The target is the arsenical resistance operon repressor from Bacillus subtilis.

Target sequence: MDETKSELLRKYEQKFKALADQKRLEIMYELCQRGKTCVCDLTEIFEVTQSKLSYHLKILLDANLITKETKGTWSYYDLNDEEVNGLLSEELCCIFRKKGEGDCC

Starting minibinder sequence: SEVIKAIAEVIEEIEDEKAKKKVKKIGPKNFEKHFRPVMELSPEVARKLMKLFLTALGKFLAQ

Structure prediction before any mutation:
């Protein structure tokens, strides 16, 4: 296997493994619904410790599936639309919408 | 296609019956675009990732 194919395979492994967790899928779903969301709101929504939330967010960040913006002391997270749309089709994004919402990420 | 057939086979291997049912309802065709690139690189790795992701997705949908 040449080095270019090996590197691409490693990136796909990272992204799919990041999505292979129920809590991380819940985070992706919530960002899809809300758009850019501060970490404080995420901890409230998921009712988890900040350290547990940060663990999951780092995995998603490292996989380039979400983005982080810091404004002062506040961190905001959002879906990385280009990566998510490239990895997940519109049909799969709509699957995250359990209540028949028409708009997808 | 061979990718769709592989996805269908992996779905049947999901151990959590509630998760399997949710994923079967979506159908293997809807996952082809997601897994086609990794199938082209390594079918063995692709099947492993399919099982991990589809199991987690099924559990998310079943809750």
């Amino acid at each position: 296997m040449d080095e270019t194919k090996s590197e691409l395979l490693r990136k796909y492994e990272q992204k799919f493994k990041a999505l292979a967790d129920q809590k991380r899928l819940e985070i992706m779903y919530e960002l899809c619904q809300r758009g850019k969301t501060c970490v404080c709101d995420l901890t409230e929504i998921f009712e988890v410790t900040q350290s547990k939330l940060s663990y999951h967010l780092k995995i998603l960040l490292d996989a380039n599936l979400i983005t982080k913006e810091t404004k002062g002391t506040w961190s905001y997270y959002d879906l990385n639309d280009e990566e998510v749309n490239g990895l997940l089709s519109e049909e799969l994004c709509c699957i995250f919408r359990k209540k028949g919402e028409g708009d997808c990420c | 296609s061979e990718v769709i057939k592989a996805i269908a086979e992996v779905i049947e291997e999901i151990e959590d019956e509630k998760a399997k049912k949710k994923v079967k309802k979506i159908g293997p065709k809807n996952f082809e675009k997601h897994f086609r690139p990794v199938m082209e690189l390594s079918p063995e790795v692709a099947r492993k990732l399919m099982k991990l992701f589809l199991t987690a997705l099924g559990k998310f949908l079943a809750q």

Every structure and binding outcome described here is a computational prediction, not a measurement.

## Variant 1: K22M, H34T

Binder Lys22, in helix 2, makes no lasting target contact. His34, in helix 3, hydrogen-bonds to the target backbone at Leu87 and Ser89 and touches Leu88 and Leu92. For this pair, the predicted binding verdict is strongly favorable, and it becomes the baseline.

Met22 stays off the interface, while Thr34 rests against target Phe16, Leu88 and Leu92. Threonine's methyl group probably suits this nonpolar patch, although neither substitution is isolated.

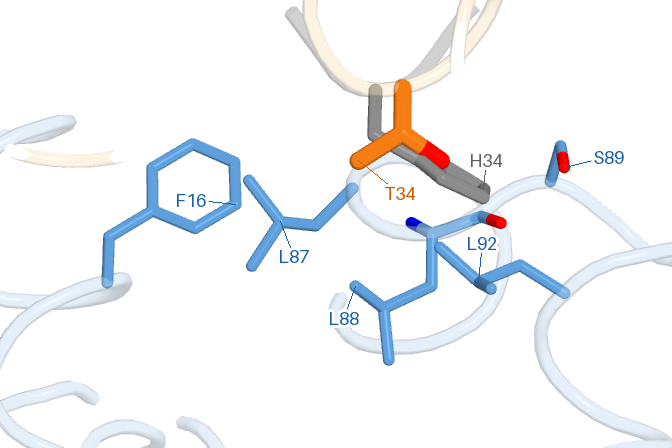
H34T, with the old side chain gray, the new one orange, and target residues including Phe16, Leu88 and Leu92 blue. Throughout, dashed lines are the polar contacts of just the one model drawn; the text counts only contacts that most of the models share.

## Variant 2: I4E, N30P, L49R, L57F

In binder helix 4, Leu49 contacts target Glu13, Phe16 and Lys17, and Leu57 contacts Leu25 and Ile95. Binder Asn30 grazes Glu91 and Leu92, and Ile4 has no stable partner. The variant shows much poorer predicted binding and is dropped.

No reliable pose emerges, so contacts cannot identify the cause.

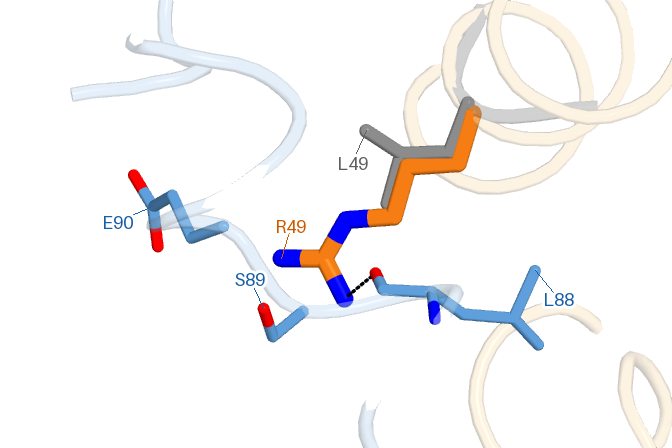
L49R near target Leu88, Ser89 and Glu90, with the old binder overlaid on the new pose.

## Variant 3: L49I

Binder Leu49 lies against target Glu13, Phe16 and Lys17. With L49I in place, the binder is predicted to bind about as before, and the baseline stands.

Ile49 keeps the first two contacts and loses Lys17, suggesting that exact shape matters little here.

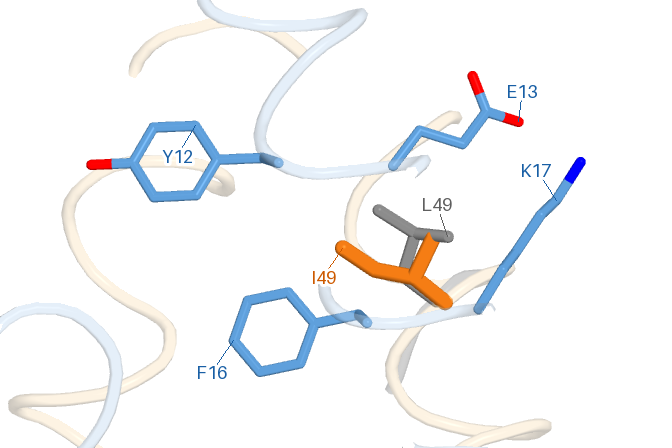
L49I beside target Tyr12, Glu13, Phe16 and Lys17.

## Variant 4: I7V, N30P, V38I, L49E

Binder Ile7 is off the interface, Asn30 grazes target Glu91 and Leu92, Val38 touches Tyr12, and Leu49 touches Glu13, Phe16 and Lys17. With these substitutions, modelled binding gets slightly better, and all four carry forward.

Val7 gains no contact. In helix 3, Pro30 meets target Glu91 and Ile95, and Ile38 adds Leu9 and Phe16. Binder Glu49 forms a salt bridge with Lys17 but sits near the like-charged Glu13. Fuller nonpolar packing may explain the small gain.

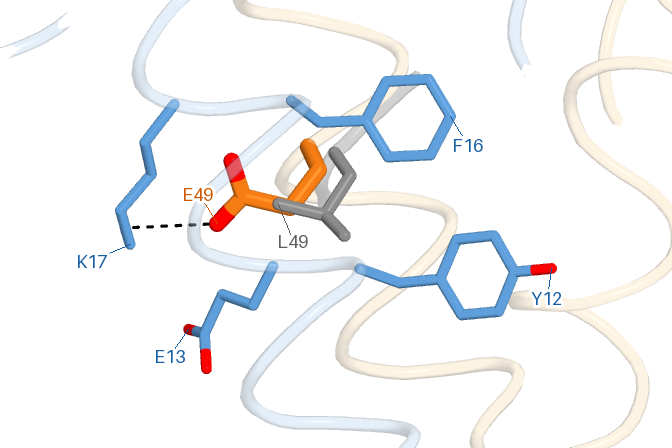
L49E beside target Tyr12, Glu13, Phe16 and Lys17.

## Variant 5: L52V, Q63R

In helix 4, Leu52 brushes target Ala20, and Gln63 hydrogen-bonds to target Gln22 and Glu26. The computed verdict on this pair is unfavorable, and it is discarded.

Val52 settles against Ala20. Arg63 touches Glu26 but forms neither a salt bridge nor the former hydrogen bonds, a possible source of the loss.

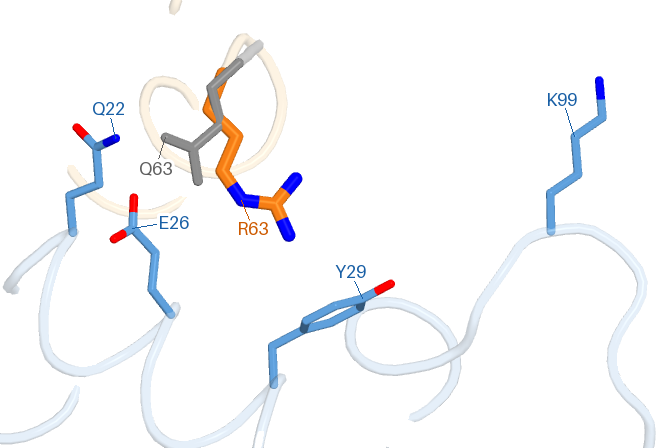
Q63R near target Gln22, Glu26, Tyr29 and Lys99.

## Variant 6: I38V, E49L

Binder Ile38 contacts target Leu9, Tyr12 and Phe16, while Glu49 pairs with target Lys17. This double reversion shows essentially unchanged predicted binding and is not kept.

Val38 retains only Tyr12, and Leu49 packs without the salt bridge. A new bridge from binder Lys48 to target Glu13 may compensate.

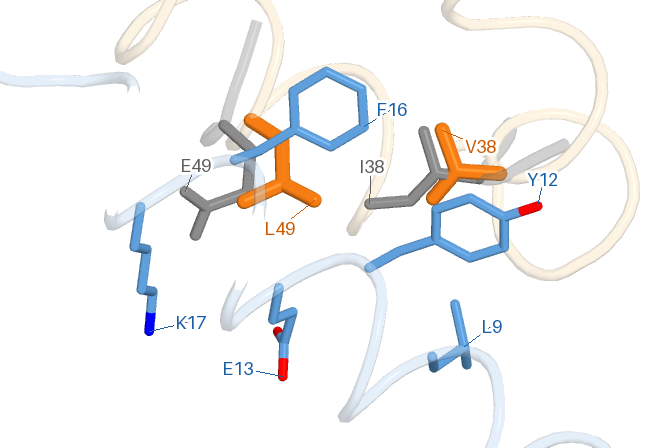
E49L and I38V among target Leu9, Tyr12, Glu13, Phe16 and Lys17.

## Variant 7: T34S, E49L

Binder Thr34 touches target Phe16, Leu88 and Leu92 and bonds to the Leu87 and Leu88 backbone. Binder Glu49 pairs with Lys17. Once both are replaced, the binder is expected to bind more loosely, so the baseline stays.

Ser34 bonds to the target backbone at Leu87 and Ser89 but loses the nonpolar contacts, and Leu49 gives up the salt bridge. Since variant 6 tolerates E49L, the missing methyl group is the likelier cause.

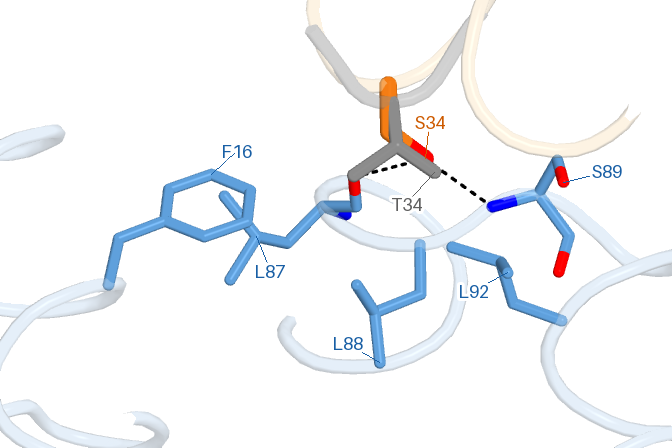
T34S beside target Phe16, Leu87, Leu88, Ser89 and Leu92.

## Variant 8: E49I

Binder Glu49 touches target Glu13, Phe16 and Lys17. For E49I, the predicted verdict is neutral, and glutamate remains.

Ile49 contacts only Glu13 and Phe16. Removing the charge eliminates both attraction to Lys17 and repulsion from Glu13, which may roughly cancel.

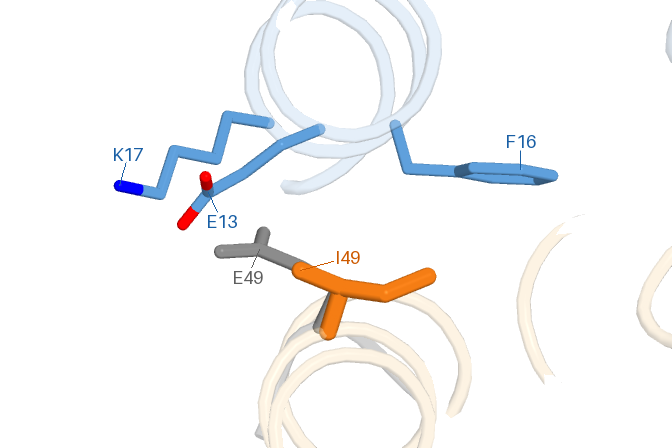
E49I beside target Glu13, Phe16 and Lys17.

## Variant 9: I38F, A56L

Binder Ile38 meets target Leu9, Tyr12 and Phe16, and Ala56, in helix 4, faces the target loop at Ala20 and Asp21. The variant shows far poorer modelled binding and is rejected.

Phe38 adds target Glu13 and Leu56 adds Gln22, while binder Ile26 loses Ile95. Extra bulk at either position may disturb how the helices seat.

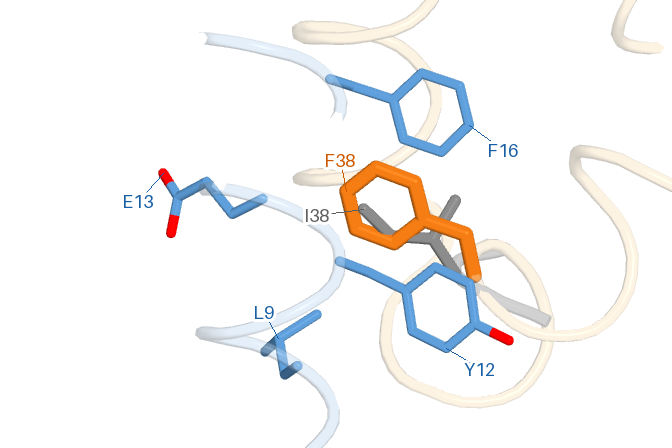
I38F against target Leu9, Tyr12, Glu13 and Phe16.

## Variant 10: K5E, T34S, R36K, V45A

Binder Lys5 and Arg36 lack stable contacts, Thr34 touches target Phe16, Leu88 and Leu92, and Val45 touches Leu9 and Glu13. With all four replaced, the binder is predicted to bind much as before, and none is retained.

Glu5 and Lys36 stay off the interface, and Ala45 keeps target Leu9. Unlike in variant 7, Ser34 holds both the packing and the backbone bond to target Leu88, which may explain the tolerance.

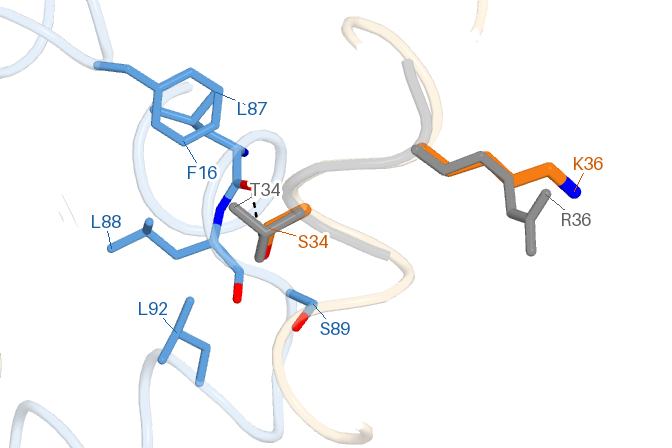
T34S and R36K, shown with target Phe16, Leu87, Leu88 and Leu92.

## Variant 11: V3E, E17P, I38V, E49G

Binder Val3 and Glu17 lie outside the interface, while Ile38 and Glu49 cover the target helix from Leu9 to Lys17. Here computed binding gets much worse, and the baseline holds.

Val38 keeps only target Tyr12, and Gly49 scarcely reaches Phe16. Glu3 and Pro17 make no lasting contact. Lost packing may contribute, as may the tendency of glycine and proline to destabilize helices.

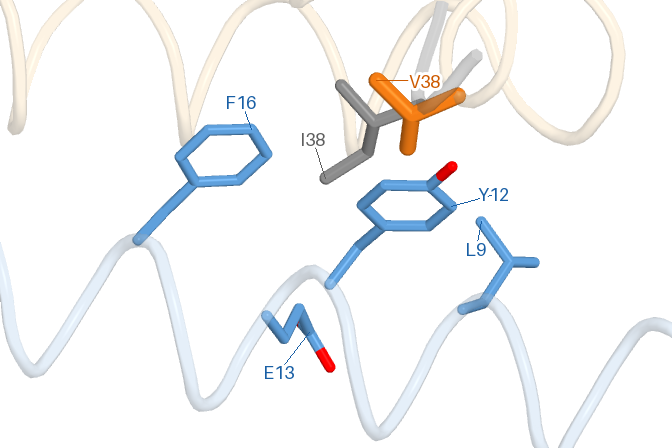
I38V beside target Leu9, Tyr12, Glu13 and Phe16.

## Variant 12: K33N, I38F

In helix 3, Lys33 touches target Ser89, and Ile38 touches Leu9, Tyr12 and Phe16. The modelled verdict on the pair is neutral, and it is not adopted.

Asn33 only skims target Ser89 and Glu91, while Phe38 keeps isoleucine's partners and adds Glu13. The site apparently accommodates a phenyl ring.

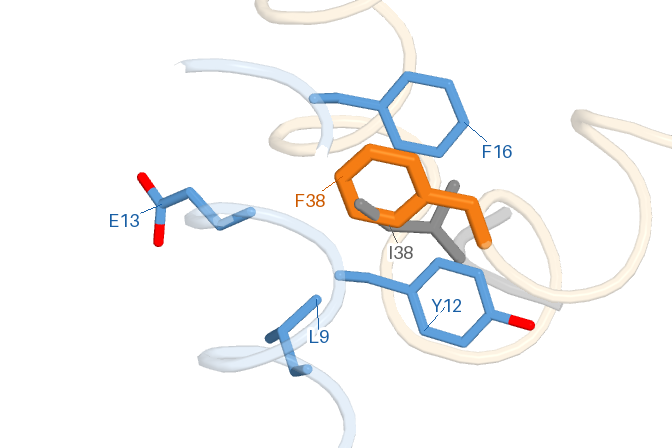
I38F among target Leu9, Tyr12, Glu13 and Phe16.

## Variant 13: F31V, F60W, L61S, Q63Y

Binder Phe31 touches target Leu92, and Phe60 contacts Leu25, Glu26, Tyr29, Phe96 and Lys99. Binder Leu61 touches Lys99, and Gln63 bonds to Gln22 and Glu26. The variant shows poorer predicted binding and is set aside.

Trp60 trades target Phe96 for Gln22 and Ile95, while Val31, Ser61 and Tyr63 make only glancing contact. Reduced packing and lost hydrogen bonds are both plausible causes.

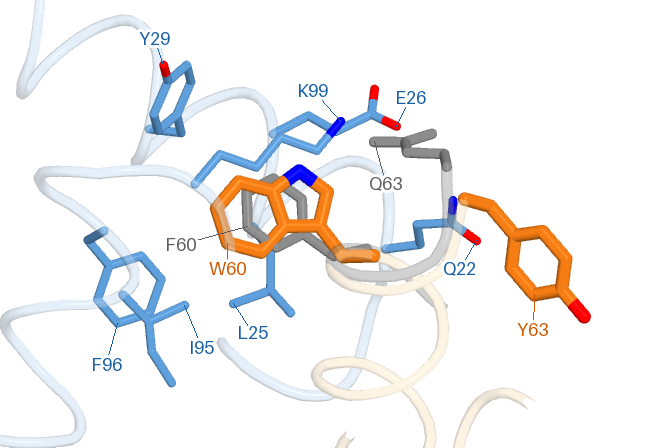
F60W and Q63Y near target Gln22, Leu25, Glu26, Tyr29, Ile95 and Lys99.

## Variant 14: I38F

Binder Ile38 rests on target Leu9, Tyr12 and Phe16. With I38F alone, the binder is expected to bind about as before, and isoleucine stays.

Phe38 again adds target Glu13 without evident benefit. This implicates A56L, alone or combined with I38F, in the large loss of variant 9.

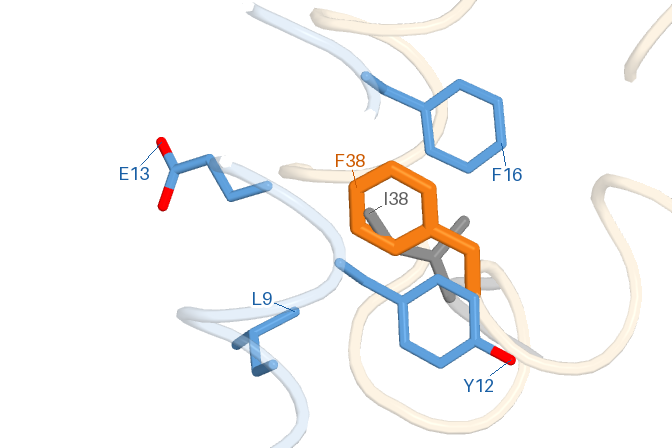
I38F beside target Leu9, Tyr12, Glu13 and Phe16.

## Variant 15: T34D, I38W, L52Y, K59H

Binder Thr34 and Ile38 occupy the nonpolar surface around target Phe16, Leu52 grazes Ala20, and Lys59 touches Gln22. With this set, predicted binding gets far worse, and it is discarded.

Asp34 bonds to target Ser89 but loses Phe16 and Leu88. Trp38 adds Glu13, while binder Leu41 loses Leu9 and Tyr12. Tyr52 and His59 keep the old contacts. A charge on the nonpolar patch or crowding by tryptophan could be responsible.

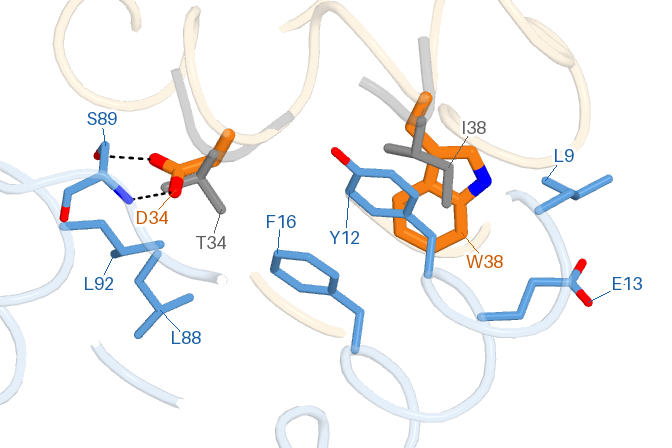
T34D and I38W with target Leu9, Tyr12, Phe16, Leu88, Ser89 and Leu92.

## Variant 16: L57F

In the baseline, Leu57 of helix 4 contacts only target Leu25. For L57F, the predicted verdict is favorable, and the variant becomes the baseline.

Phe57 reaches target Leu25, Leu92, Ile95 and Phe96, probably filling a hydrophobic pocket more completely than leucine does. L57F by itself is therefore unlikely to explain variant 2.

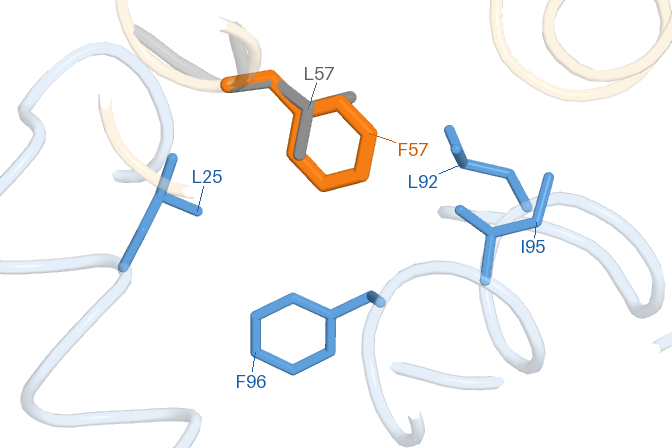
L57F among target Leu25, Leu92, Ile95 and Phe96.

## Variant 17: P30N, I38V, E49L, F57L

Binder Pro30 touches target Glu91 and Ile95, Ile38 and Glu49 span Leu9 to Lys17, and Phe57 occupies the pocket beside Leu25. Restoring these starting residues gives poorer computed binding, so the baseline stands.

Asn30 keeps only target Ile95, Val38 keeps only Tyr12, Leu49 loses the salt bridge, and Leu57 merely grazes Leu25 and Phe96. Variants 6 and 16 suggest that losing the ring is a main cause.

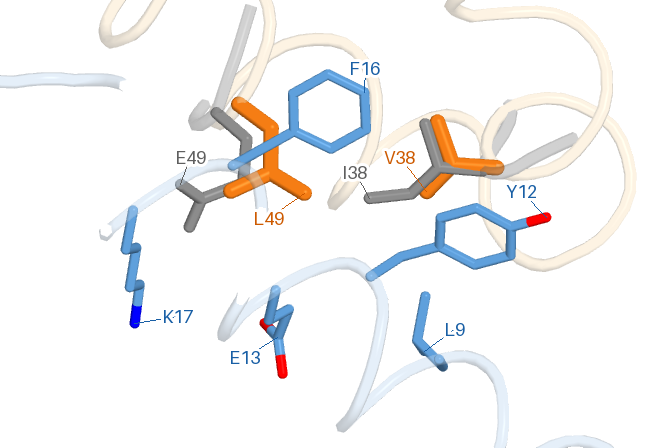
E49L and I38V beside target Leu9, Tyr12, Glu13, Phe16 and Lys17.

## Variant 18: E49W

Binder Glu49 contacts target Glu13 and Phe16 and pairs with Lys17. With tryptophan there, the binder is modelled to bind much as before, and the substitution is not kept.

Trp49 loses the salt bridge but hydrogen-bonds to target Glu13 and reaches Ala20. This site seems to accept varied chemistry as long as packing persists.

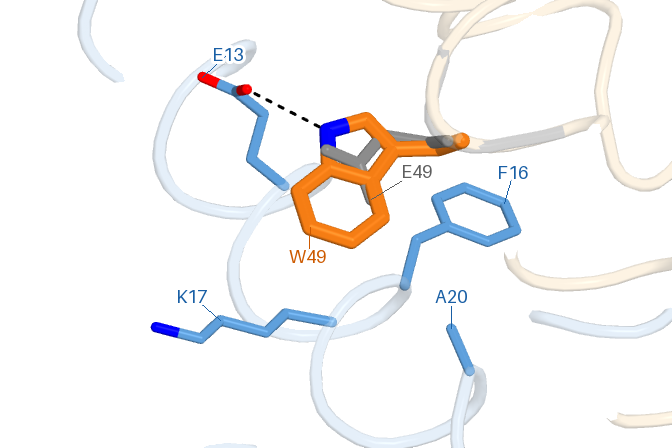
E49W beside target Glu13, Phe16, Lys17 and Ala20.

## Variant 19: T34S, E49L

In the baseline carrying Phe57, binder Thr34 still touches target Phe16, Leu88 and Leu92, and Glu49 pairs with Lys17. For this pair, predicted binding stays about level, and the baseline is retained.

Ser34 keeps target Leu88 and bonds to the Leu87 and Leu88 backbone. Leu49 loses its salt bridge, while binder Lys48 gains one with target Glu13. As in variant 10, holding Leu88 may explain the difference from variant 7.

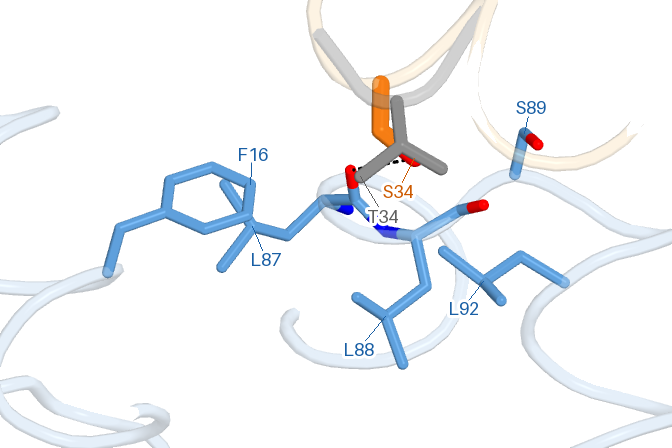
T34S near target Phe16, Leu87, Leu88 and Leu92.

## Final design and target preferences

The best design is variant 16, which carries I7V, K22M, N30P, H34T, V38I, L49E and L57F. Its interface is confidently modelled, and its predicted binding is far better than the starting design's.

Final sequence: SEVIKAVAEVIEEIEDEKAKKMVKKIGPKPFEKTFRPIMELSPEVARKEMKLFLTAFGKFLAQ

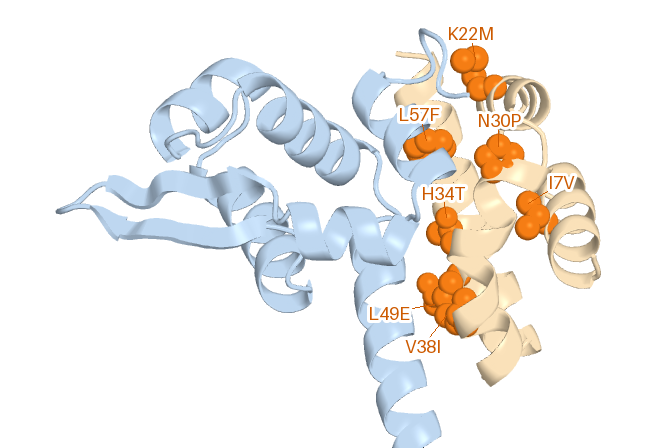
The final complex, with the target pale blue, the binder pale orange, and side chains that differ from the start as orange spheres.

The predictions favor a largely hydrophobic face on binder helices 3 and 4. Phenylalanine at position 57, against target Leu25, Leu92, Ile95 and Phe96, is the only gain traced to a single substitution. Position 34 appears best served by threonine, which combines nonpolar packing with a bond to the target backbone; serine is less dependable. Binder Phe31, Phe35, Leu41, Phe53 and Phe60 supply further packing, although none is tested alone.

Binder position 38 accepts isoleucine, phenylalanine and, in some contexts, valine. Position 49 accepts leucine, isoleucine, glutamate or tryptophan, so its salt bridge looks optional.

Less certainly, because they come in combination, the predictions disfavor bulk at binder position 56, aspartate at 34, tryptophan at 38, and glycine or arginine at 49. The same caution applies to shrinking Phe31 or Leu61 and to replacing Gln63.